# Variants of a minibinder against a YgjP-like metallopeptidase domain

The target was a YgjP-like metallopeptidase domain-containing protein from Actinomycetes.

Target sequence: MSTEDVEVRRSARRRRTVSARREGGRVVVLIPASMSRTEERLWVDRMLRRLAAGEKRRRPSDEDLRARAAALSDRYLGGHARPQSIRWVSNQRSRWGSCTPSDGSIRLSDRLRGMPNYVVDYVILHELAHLLVGGHGRDFWTLLRSYPKLERARGFLDGVALAQGLDIDDESDDDGADAAADGDSPAP

Starting binder sequence: SDDLNISIDLTPRHRRDRRGGYVLRLRLDFYRPGRPVRRSTATSEPVPTRADANRLIDRALDNLAQYDAAELELRGAAGALAELFERQ

This is the structural model for those sequences.
């Protein structure tokens, strides 16, 4: 049975316009009051299929992540990064992703769900690179340089963190080793 | 997502302009917390038949489904529609 809850609203002010949005976990479809029941069913089905398809594309399962990680490793990392597991997690607020190289596990914050694919792909690639190179030195960034949307994805995540007041850490950085600890003007 | 409203208007064109046909108007409303609603609109090239118009609606919705709200906000309604006509 469909998991989508739908509400149809009819408006006398509408002549031809059909609108749809998600509202509190359900889909609201607004149609002209004069629309036939047959045409209503067609439009509701049309809107539900497209909204569900967009949701699935933006919210991949753990299995989808495994397939995507393999494709990204093949394309950008020579196929050398092979995680033992990759999954969505809900308890990771200070990091977009994390990697435990010793057991080959990768975790992606479910806060990434709904972000552009190029951003999610960047986070996956970032964690895959940790299977190959420790830290965030020159070798690490050299691995990621082949990803053409690298800087755009990094900028997107920086912008989200700033706009939402998030304090996002990279798991491989030493939080206390920044150069600002030497007594120069502090960074924010 | 609660951050996007999609509106579609399919307007028949009447006889005197050309051989008639249909024009699709697409409107995207973006809801961003603490900011005014941003609205983007665009109008398609005319298509000759109702069957063509229905195919255009389906193609437009398929194209929109490829992108999240942030990507759509960058592209706008015009960008989303323009992709449907680039190959023809």
């Amino acid at each position: 049975m469909s998991t989508e809850d739908v509400e149809v609203r009819r408006s006398a002010r509408r002549r031809r316009t059909v609108s749809a949005r998600r509202e509190g976990g359900r889909v609201v479809v607004l149609i002209p009051a004069s629309m036939s029941r047959t045409e209503e069913r067609l439009w509701v089905d049309r809107m539900l299929r497209r909204l569900a398809a967009g949701e699935k594309r933006r919210r991949p399962s753990d299995e989808d992540l495994r397939a995507r990680a393999a494709a990204l490793s093949d394309r950008y990392l020579g196929g050398h990064a092979r995680p033992q597991s990759i999954r969505w997690v809900s308890n990771q607020r200070s990091r977009w992703g994390s990697c435990t190289p010793s057991d080959g596990s990768i975790r992606l914050s479910d806060r990434l769900r709904g972000m552009p694919n190029y951003v999610v792909d960047y986070v996956i690639l970032h964690e895959l690179a940790h299977l190959l190179v420790g830290g965030h030195g020159r070798d690490f960034w050299t691995l990621l340089r082949s990803y053409p949307k690298l800087e755009r994805a990094r900028g997107f995540l920086d912008g989200v963190a700033l706009a939402q007041g998030l304090d996002i850490d990279d798991e491989s950085d030493d939080d206390g080793a920044d150069a600002a600890a030497d007594g120069d003007s502090p960074a924010p | 997502s609660d951050d996007l409203n999609i509106s579609i208007d399919l307007t028949p064109r009447h006889r005197r302009d050309r051989r008639g046909g249909y024009v699709l108007r697409l409107r995207l409303d973006f809801y961003r917390p603490g900011r005014p609603v941003r609205r983007s609109t665009a109008t398609s090239e005319p298509v000759p038949t109702r069957a063509d118009a229905n195919r255009l609606i389906d193609r437009a919705l398929d194209n929109l489904a490829q992108y999240d709200a942030a990507e759509l906000e960058l592209r706008g309604a015009a960008g989303a529609l323009a992709e449907l006509f680039e190959r023809q």

All structures and effects reported here were computed by a structure prediction model, not measured, and real binding may differ.

## S7K and D9Y

In the starting binder, which served as the initial reference, S7 and D9 on the first strand hydrogen-bonded to target S19 and T17, respectively. Combining S7K with D9Y produced a large predicted loss. The mutant could not be placed reliably on the target, possibly because bulkier side chains disturbed the polar contacts between the paired strands.

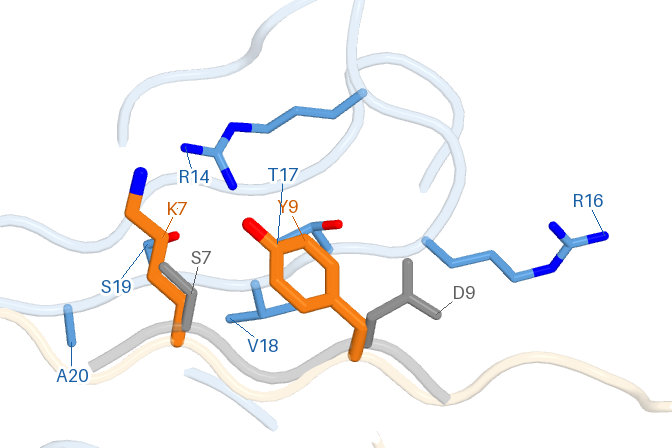
S7K and D9Y overlaid on the reference pose near target R14 and R16 to A20, with old side chains gray, new ones orange and target residues blue. Each close-up shows one of several predicted models, with close polar atoms joined by dashes; the text goes by what most predictions agree on, which may be fewer bonds.

## D68S

D68S removed the charge from a binder loop residue that grazed target R58 and G114. The change was predicted to be tolerated, without benefit, and was not kept. The pose shifted and S68 lay loosely against target R57 and G114, suggesting that the carboxylate had contributed little.

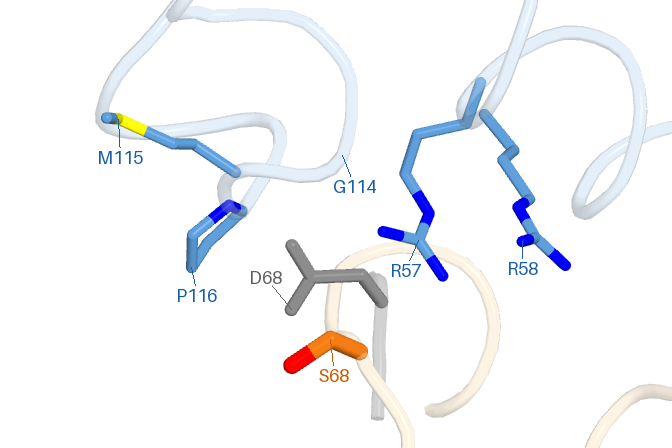
D68S beside target R57, R58, G114, M115 and P116.

## N54E and R75W

Binder N54, in the first helix, hydrogen-bonded to target R46, whereas R75, in the second, had no lasting partner. N54E with R75W was favored by the calculation and became the reference.

In a shifted pose, E54 formed a salt bridge with R46. W75 hydrogen-bonded to the backbone of target G114 and rested against G114, M115, P116 and F156, while binder Y67 also met G114. Charge pairing and burial of the indole ring could both have helped, but their effects were not separated.

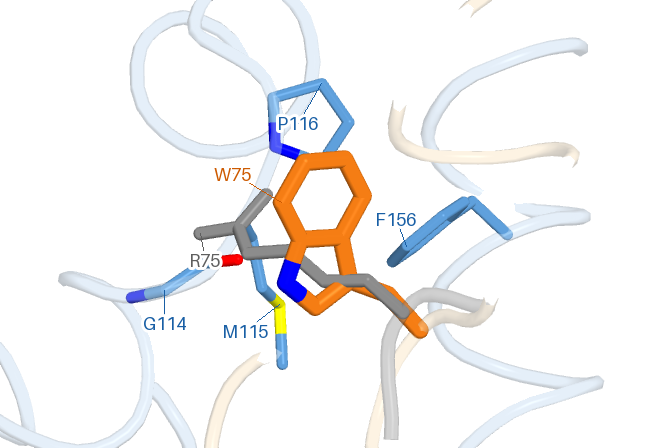
R75W near target G114, M115, P116 and F156, with the earlier binder overlaid on the new pose.

## I57R and D58Q

In the binder's first helix, I57 lay against target W43 and R46, and D58 made a salt bridge with R46 and a backbone hydrogen bond to R50. Together, I57R and D58Q were predicted to be severely damaging. No dependable complex emerged, plausibly because the pair replaced a hydrophobic contact and raised the positive charge beside target arginines.

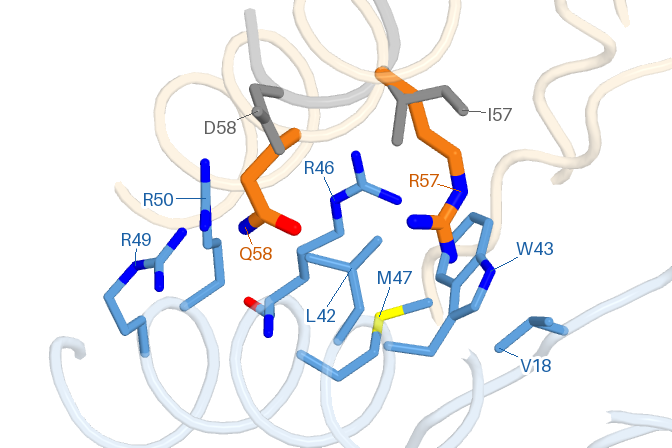
I57R and D58Q overlaid on the reference pose near target W43, R46, M47 and R50.

## D68W

Binder D68 now made only glancing contact with target R57 and R59. The calculation disfavored D68W, and the reference stood. The tryptophan reached target A20, R21, R22, V27 and L51, but the binder moved, separating its I57 from target R46 and its W75 from target F156. Accommodating the ring apparently cost more useful contacts than it added.

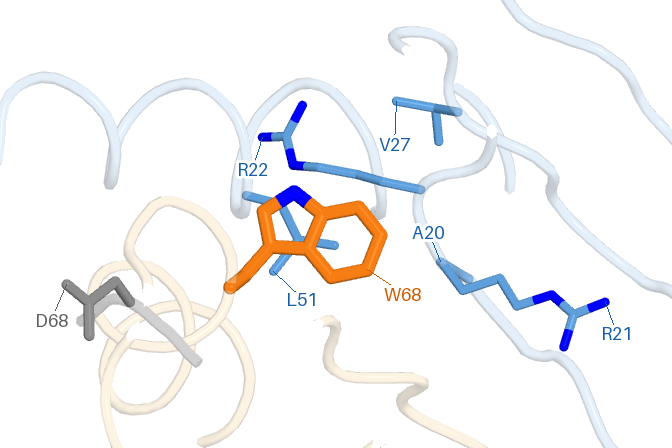
D68W among target A20, R21, R22, V27 and L51, with the earlier binder overlaid on the new pose.

## I6H and Y67D

I6H altered a binder strand residue whose backbone paired with target A20, and Y67D replaced the loop tyrosine resting on target G114. The predicted loss was large, and the binder's position became uncertain. Histidine may have supported the strand less well than β-branched isoleucine, or the aromatic contact may have been needed.

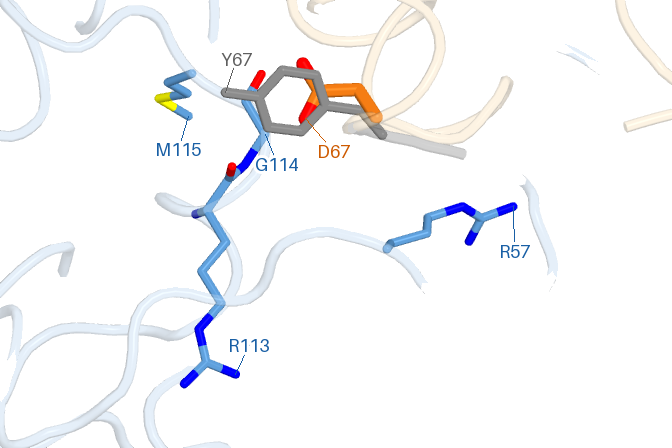
Y67D overlaid on the reference pose near target R57, R113, G114 and M115.

## D9E

Binder D9 formed a salt bridge with target R16 and a hydrogen bond with T17. Lengthening it through D9E was neutral in the calculation, so aspartate was retained. E9 simply leaned against R16, which suggested that the exact polar contacts were dispensable here.

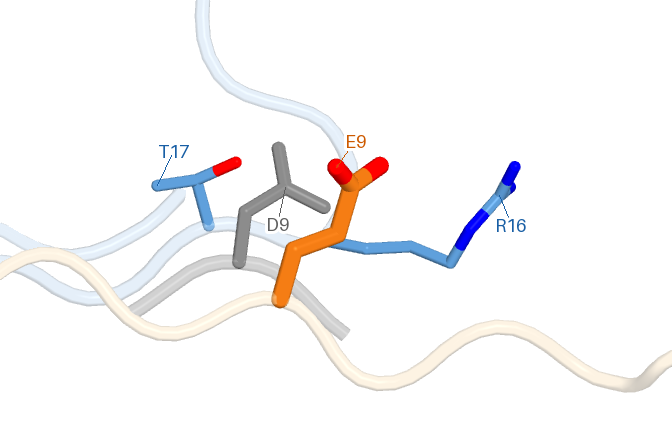
D9E beside target R16 and T17.

## S7T and T11S

On the binder's first strand, S7 hydrogen-bonded to target S19, and T11 brushed target R16. The S7T and T11S mutant was disfavored. T7 kept the S19 bond and contacted target T17, and S11 hydrogen-bonded to R16, while binder D9 exchanged its hydrogen bond to T17 for simple packing. These modest rearrangements did not clearly explain the predicted loss.

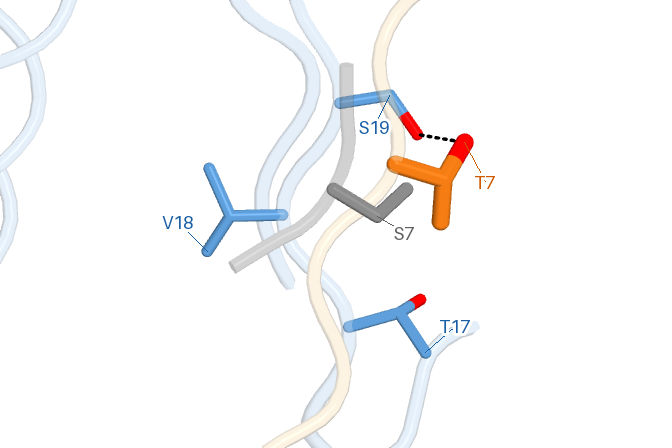
S7T beside target T17, V18 and S19.

## I6R and L10F

Binder I6 paired through its backbone with target A20, and L10 lay at the fringe of target R16. Introducing I6R and L10F was strongly disfavored by the calculation, which found no reliable binding mode. Since neither original side chain had much target contact, the changes may have disturbed the binder's own fold.

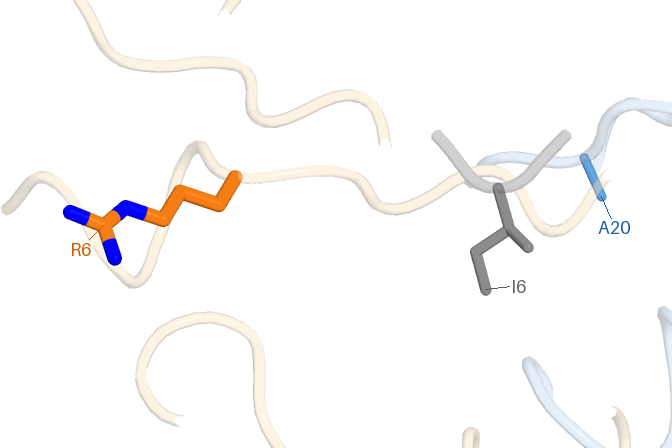
I6R overlaid on the reference pose next to target A20.

## D58S and E73L

D58S removed the binder carboxylate that paired with target R46, while E73L altered a second-helix residue with no regular target partner. A large predicted loss followed, with no well-defined complex. Removing two acids probably weakened attraction to this arginine-rich surface, although neither change was tested alone.

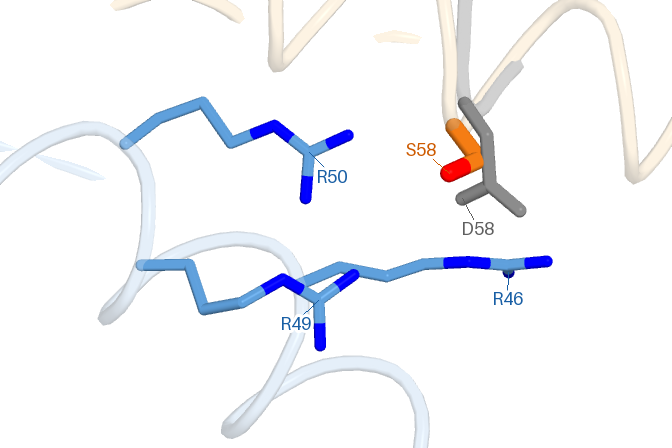
D58S overlaid on the reference pose near target R46, R49 and R50.

## D68W and E86L

D68W was next combined with E86L. Both binder loop positions had been peripheral, D68 near target R57 and R59, and E86 near target K149. The pair was predicted to be highly damaging, and its placement was unresolved. Tryptophan had already been unfavorable alone, and losing another acid may have compounded the effect.

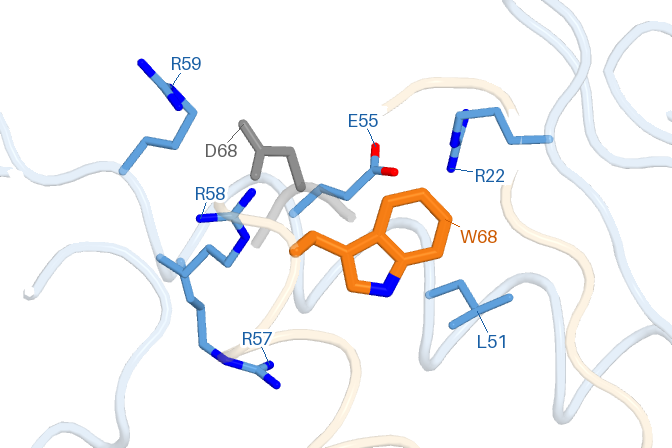
D68W with target R22, L51, E55, R57, R58 and R59.

## R87P

R87, in the binder's C-terminal loop, had no persistent contact with the target. R87P gave a predicted gain and was carried forward. Proline made no steady contact either, but binder A80 now met target F156, and binder E83 formed a salt bridge with target R152. The benefit was presumably indirect, through a stiffer tail or less positive charge near a basic surface.

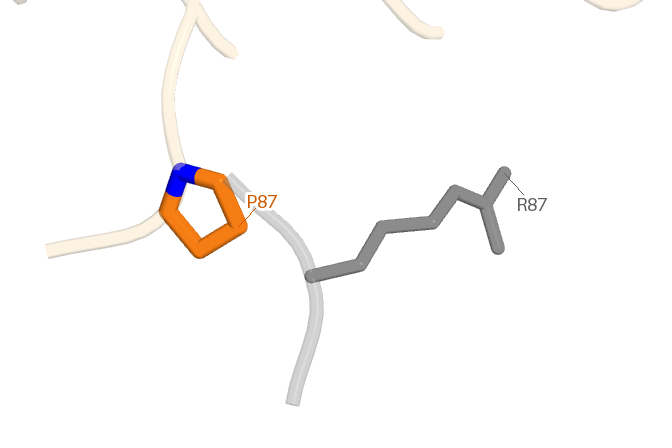
R87P with the earlier binder overlaid on the new pose and no target residue close enough to show.

## P12V and I57S

Binder P12 sat against target R16, and I57 against target W43 and R46. P12V with I57S was heavily disfavored. Neither new residue held a target contact, the pose moved, and the first strand lost its hydrogen bonds to target T17, S19 and A20. As with the earlier I57R mutant, the result was consistent with a need for hydrophobic bulk at position 57, though both carried a second change.

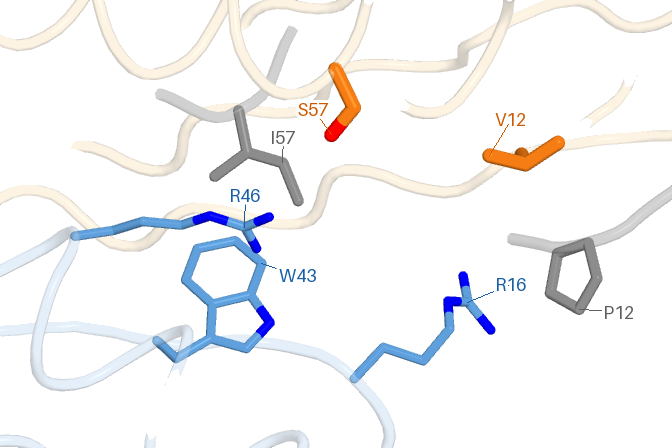
P12V and I57S with target R16, W43 and R46.

## Y31L and D68S

In the reference, binder loop residue Y31 only skimmed target R21, and D68 formed a salt bridge with target R57. Y31L plus D68S was predicted to be advantageous, and this mutant became the reference.

L31 had no stable target contact and S68 remained marginally close to R57. Elsewhere, binder L74 met target F156, E83 paired with target K149, and Q88 made a backbone hydrogen bond to target R58. The gain may have come from these distant adjustments. D68S had been neutral on a different background, which was not enough to credit Y31L.

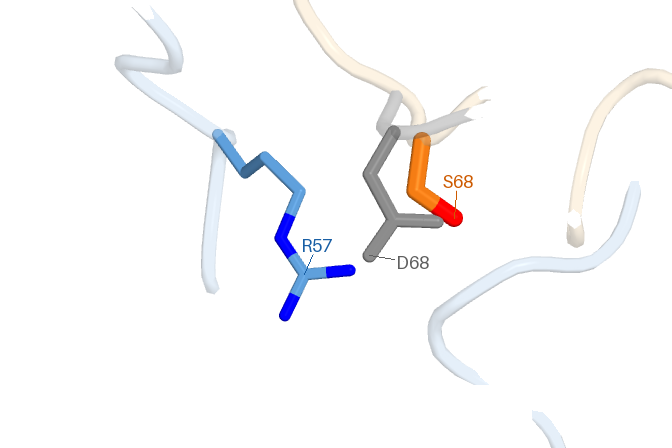
D68S beside target R57.

## N5W and T11Q

On the binder's first strand, N5 rested on target R21 and T11 lightly touched target R16. N5W with T11Q brought neither a predicted gain nor a loss and was not adopted. W5 spread across target S19, A20, R21, V28 and L30, Q11 stayed peripheral, and binder D9 lost its hydrogen bond to target T17. Broader contact was evidently not sufficient for a gain.

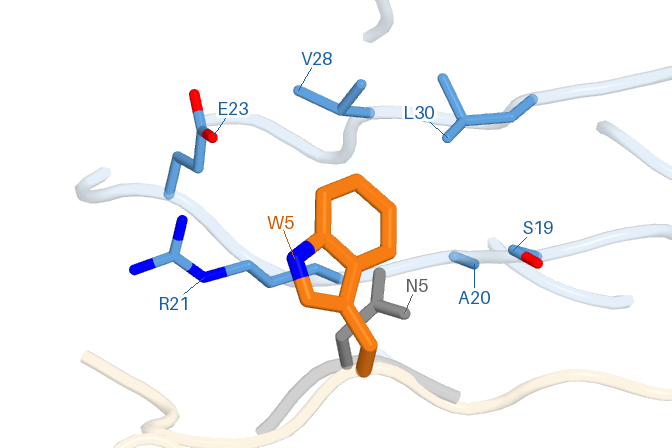
N5W with target S19, A20, R21, E23, V28 and L30.

## L10D and Y67D

L10D and Y67D put aspartates in place of a binder leucine marginally near target R16 and the tyrosine lying on target G114. The calculation returned a large loss and no trustworthy arrangement of the chains. Charge at these sites may have disrupted nonpolar packing, despite the target's many basic residues.

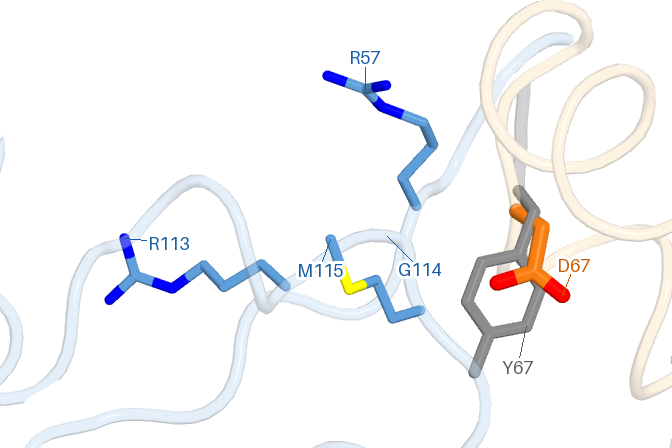
Y67D superposed on the reference pose beside target R57, R113, G114 and M115.

## D2S and E83L

Binder D2 grazed target R22 and E23. E83, in the third helix, lay against target P116 and Y118 and formed salt bridges with K149 and R152. D2S with E83L was predicted to be damaging. S2 stayed peripheral, L83 held none of the glutamate's contacts, and binder Y67 and E71 lost their packing against target G114. Loss of the salt bridges seemed the likelier cause, though it was not isolated.

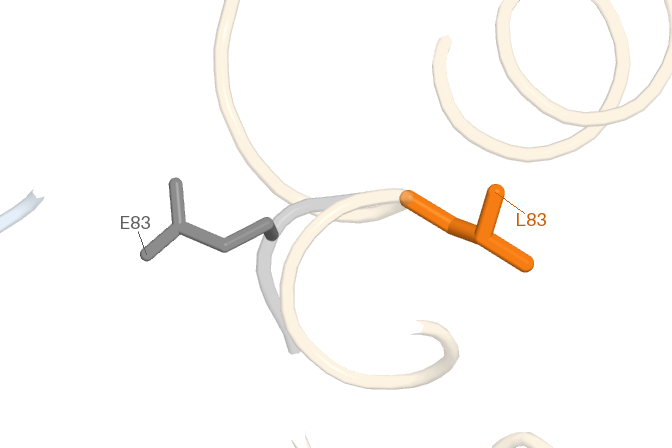
E83L with the earlier binder overlaid on the new pose and no target residue within drawing range.

## D2E and E71Y

Binder D2 lay loosely near target R22 and E23, while E71, in the second helix, paired with target R57 and contacted G114. D2E with E71Y incurred a large predicted loss. E2 remained marginal, whereas Y71 hydrogen-bonded to the backbone of target R111 and met R113, M115 and V160. Binder L74 left target F156 and V160, and W75 lost its hydrogen bond to G114, suggesting that the ring had displaced its neighbors.

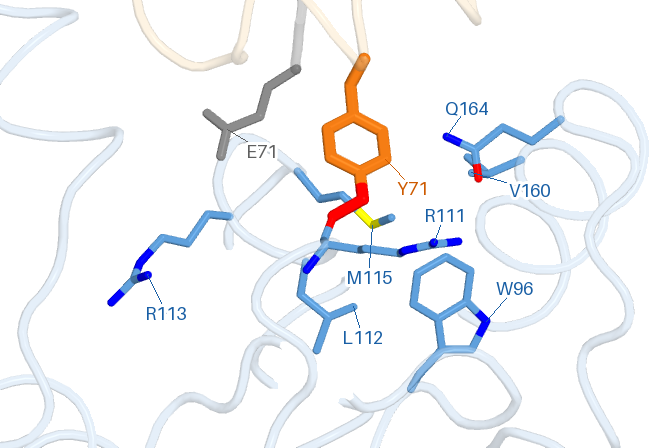
E71Y among target W96, R111, L112, R113, M115, V160 and Q164.

## The resulting design and the target's preferences

The best design overall carried Y31L, N54E, D68S, R75W and R87P, a large predicted gain over the start, and its interface was modelled with confidence.

Final binder sequence: SDDLNISIDLTPRHRRDRRGGYVLRLRLDFLRPGRPVRRSTATSEPVPTRADAERLIDRALDNLAQYSAAELELWGAAGALAELFEPQ

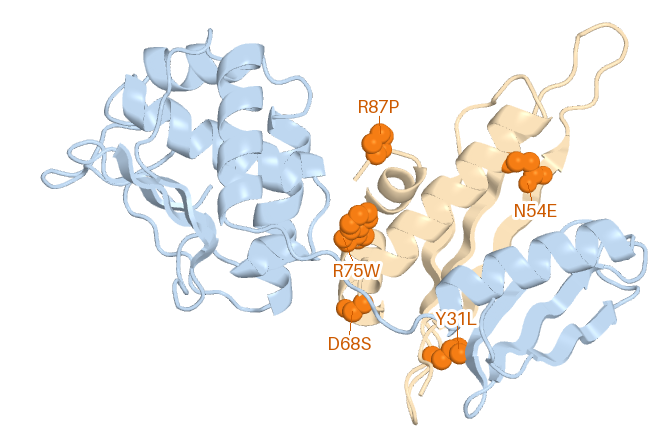
The final complex, with the target pale blue, the binder pale orange and side chains that differ from the start as orange spheres.

The predictions favored a binder that engaged three regions of the target. Along the target strand, binder I6 and I8 paired through their backbones with A20 and V18. The favored strand kept a small polar residue at position 7, either acid at 9, and hydrophobic residues at 6, 8 and 10. Against the target helix, aliphatic I57 and L61 covered W43, R46, M47 and R50, flanked by acids at binder positions 54, 58 and 62 that paired with the two arginines. Over target G114 to P116, F156 and V160, binder Y67, L74 and W75 supplied aromatic and aliphatic surface, while E71 paired with target R57 and E83 with target K149 and R152. Serine was tolerated at binder position 68, and proline was favored over arginine at 87.

The calculations disfavored tryptophan at binder position 68, along with mutants that removed the acids at 58, 71 or 83 or placed polar or charged replacements at 6, 10, 57 or 67. Most of these preferences rested on paired changes and remained inferences. Added bulk was best avoided wherever it displaced established contacts.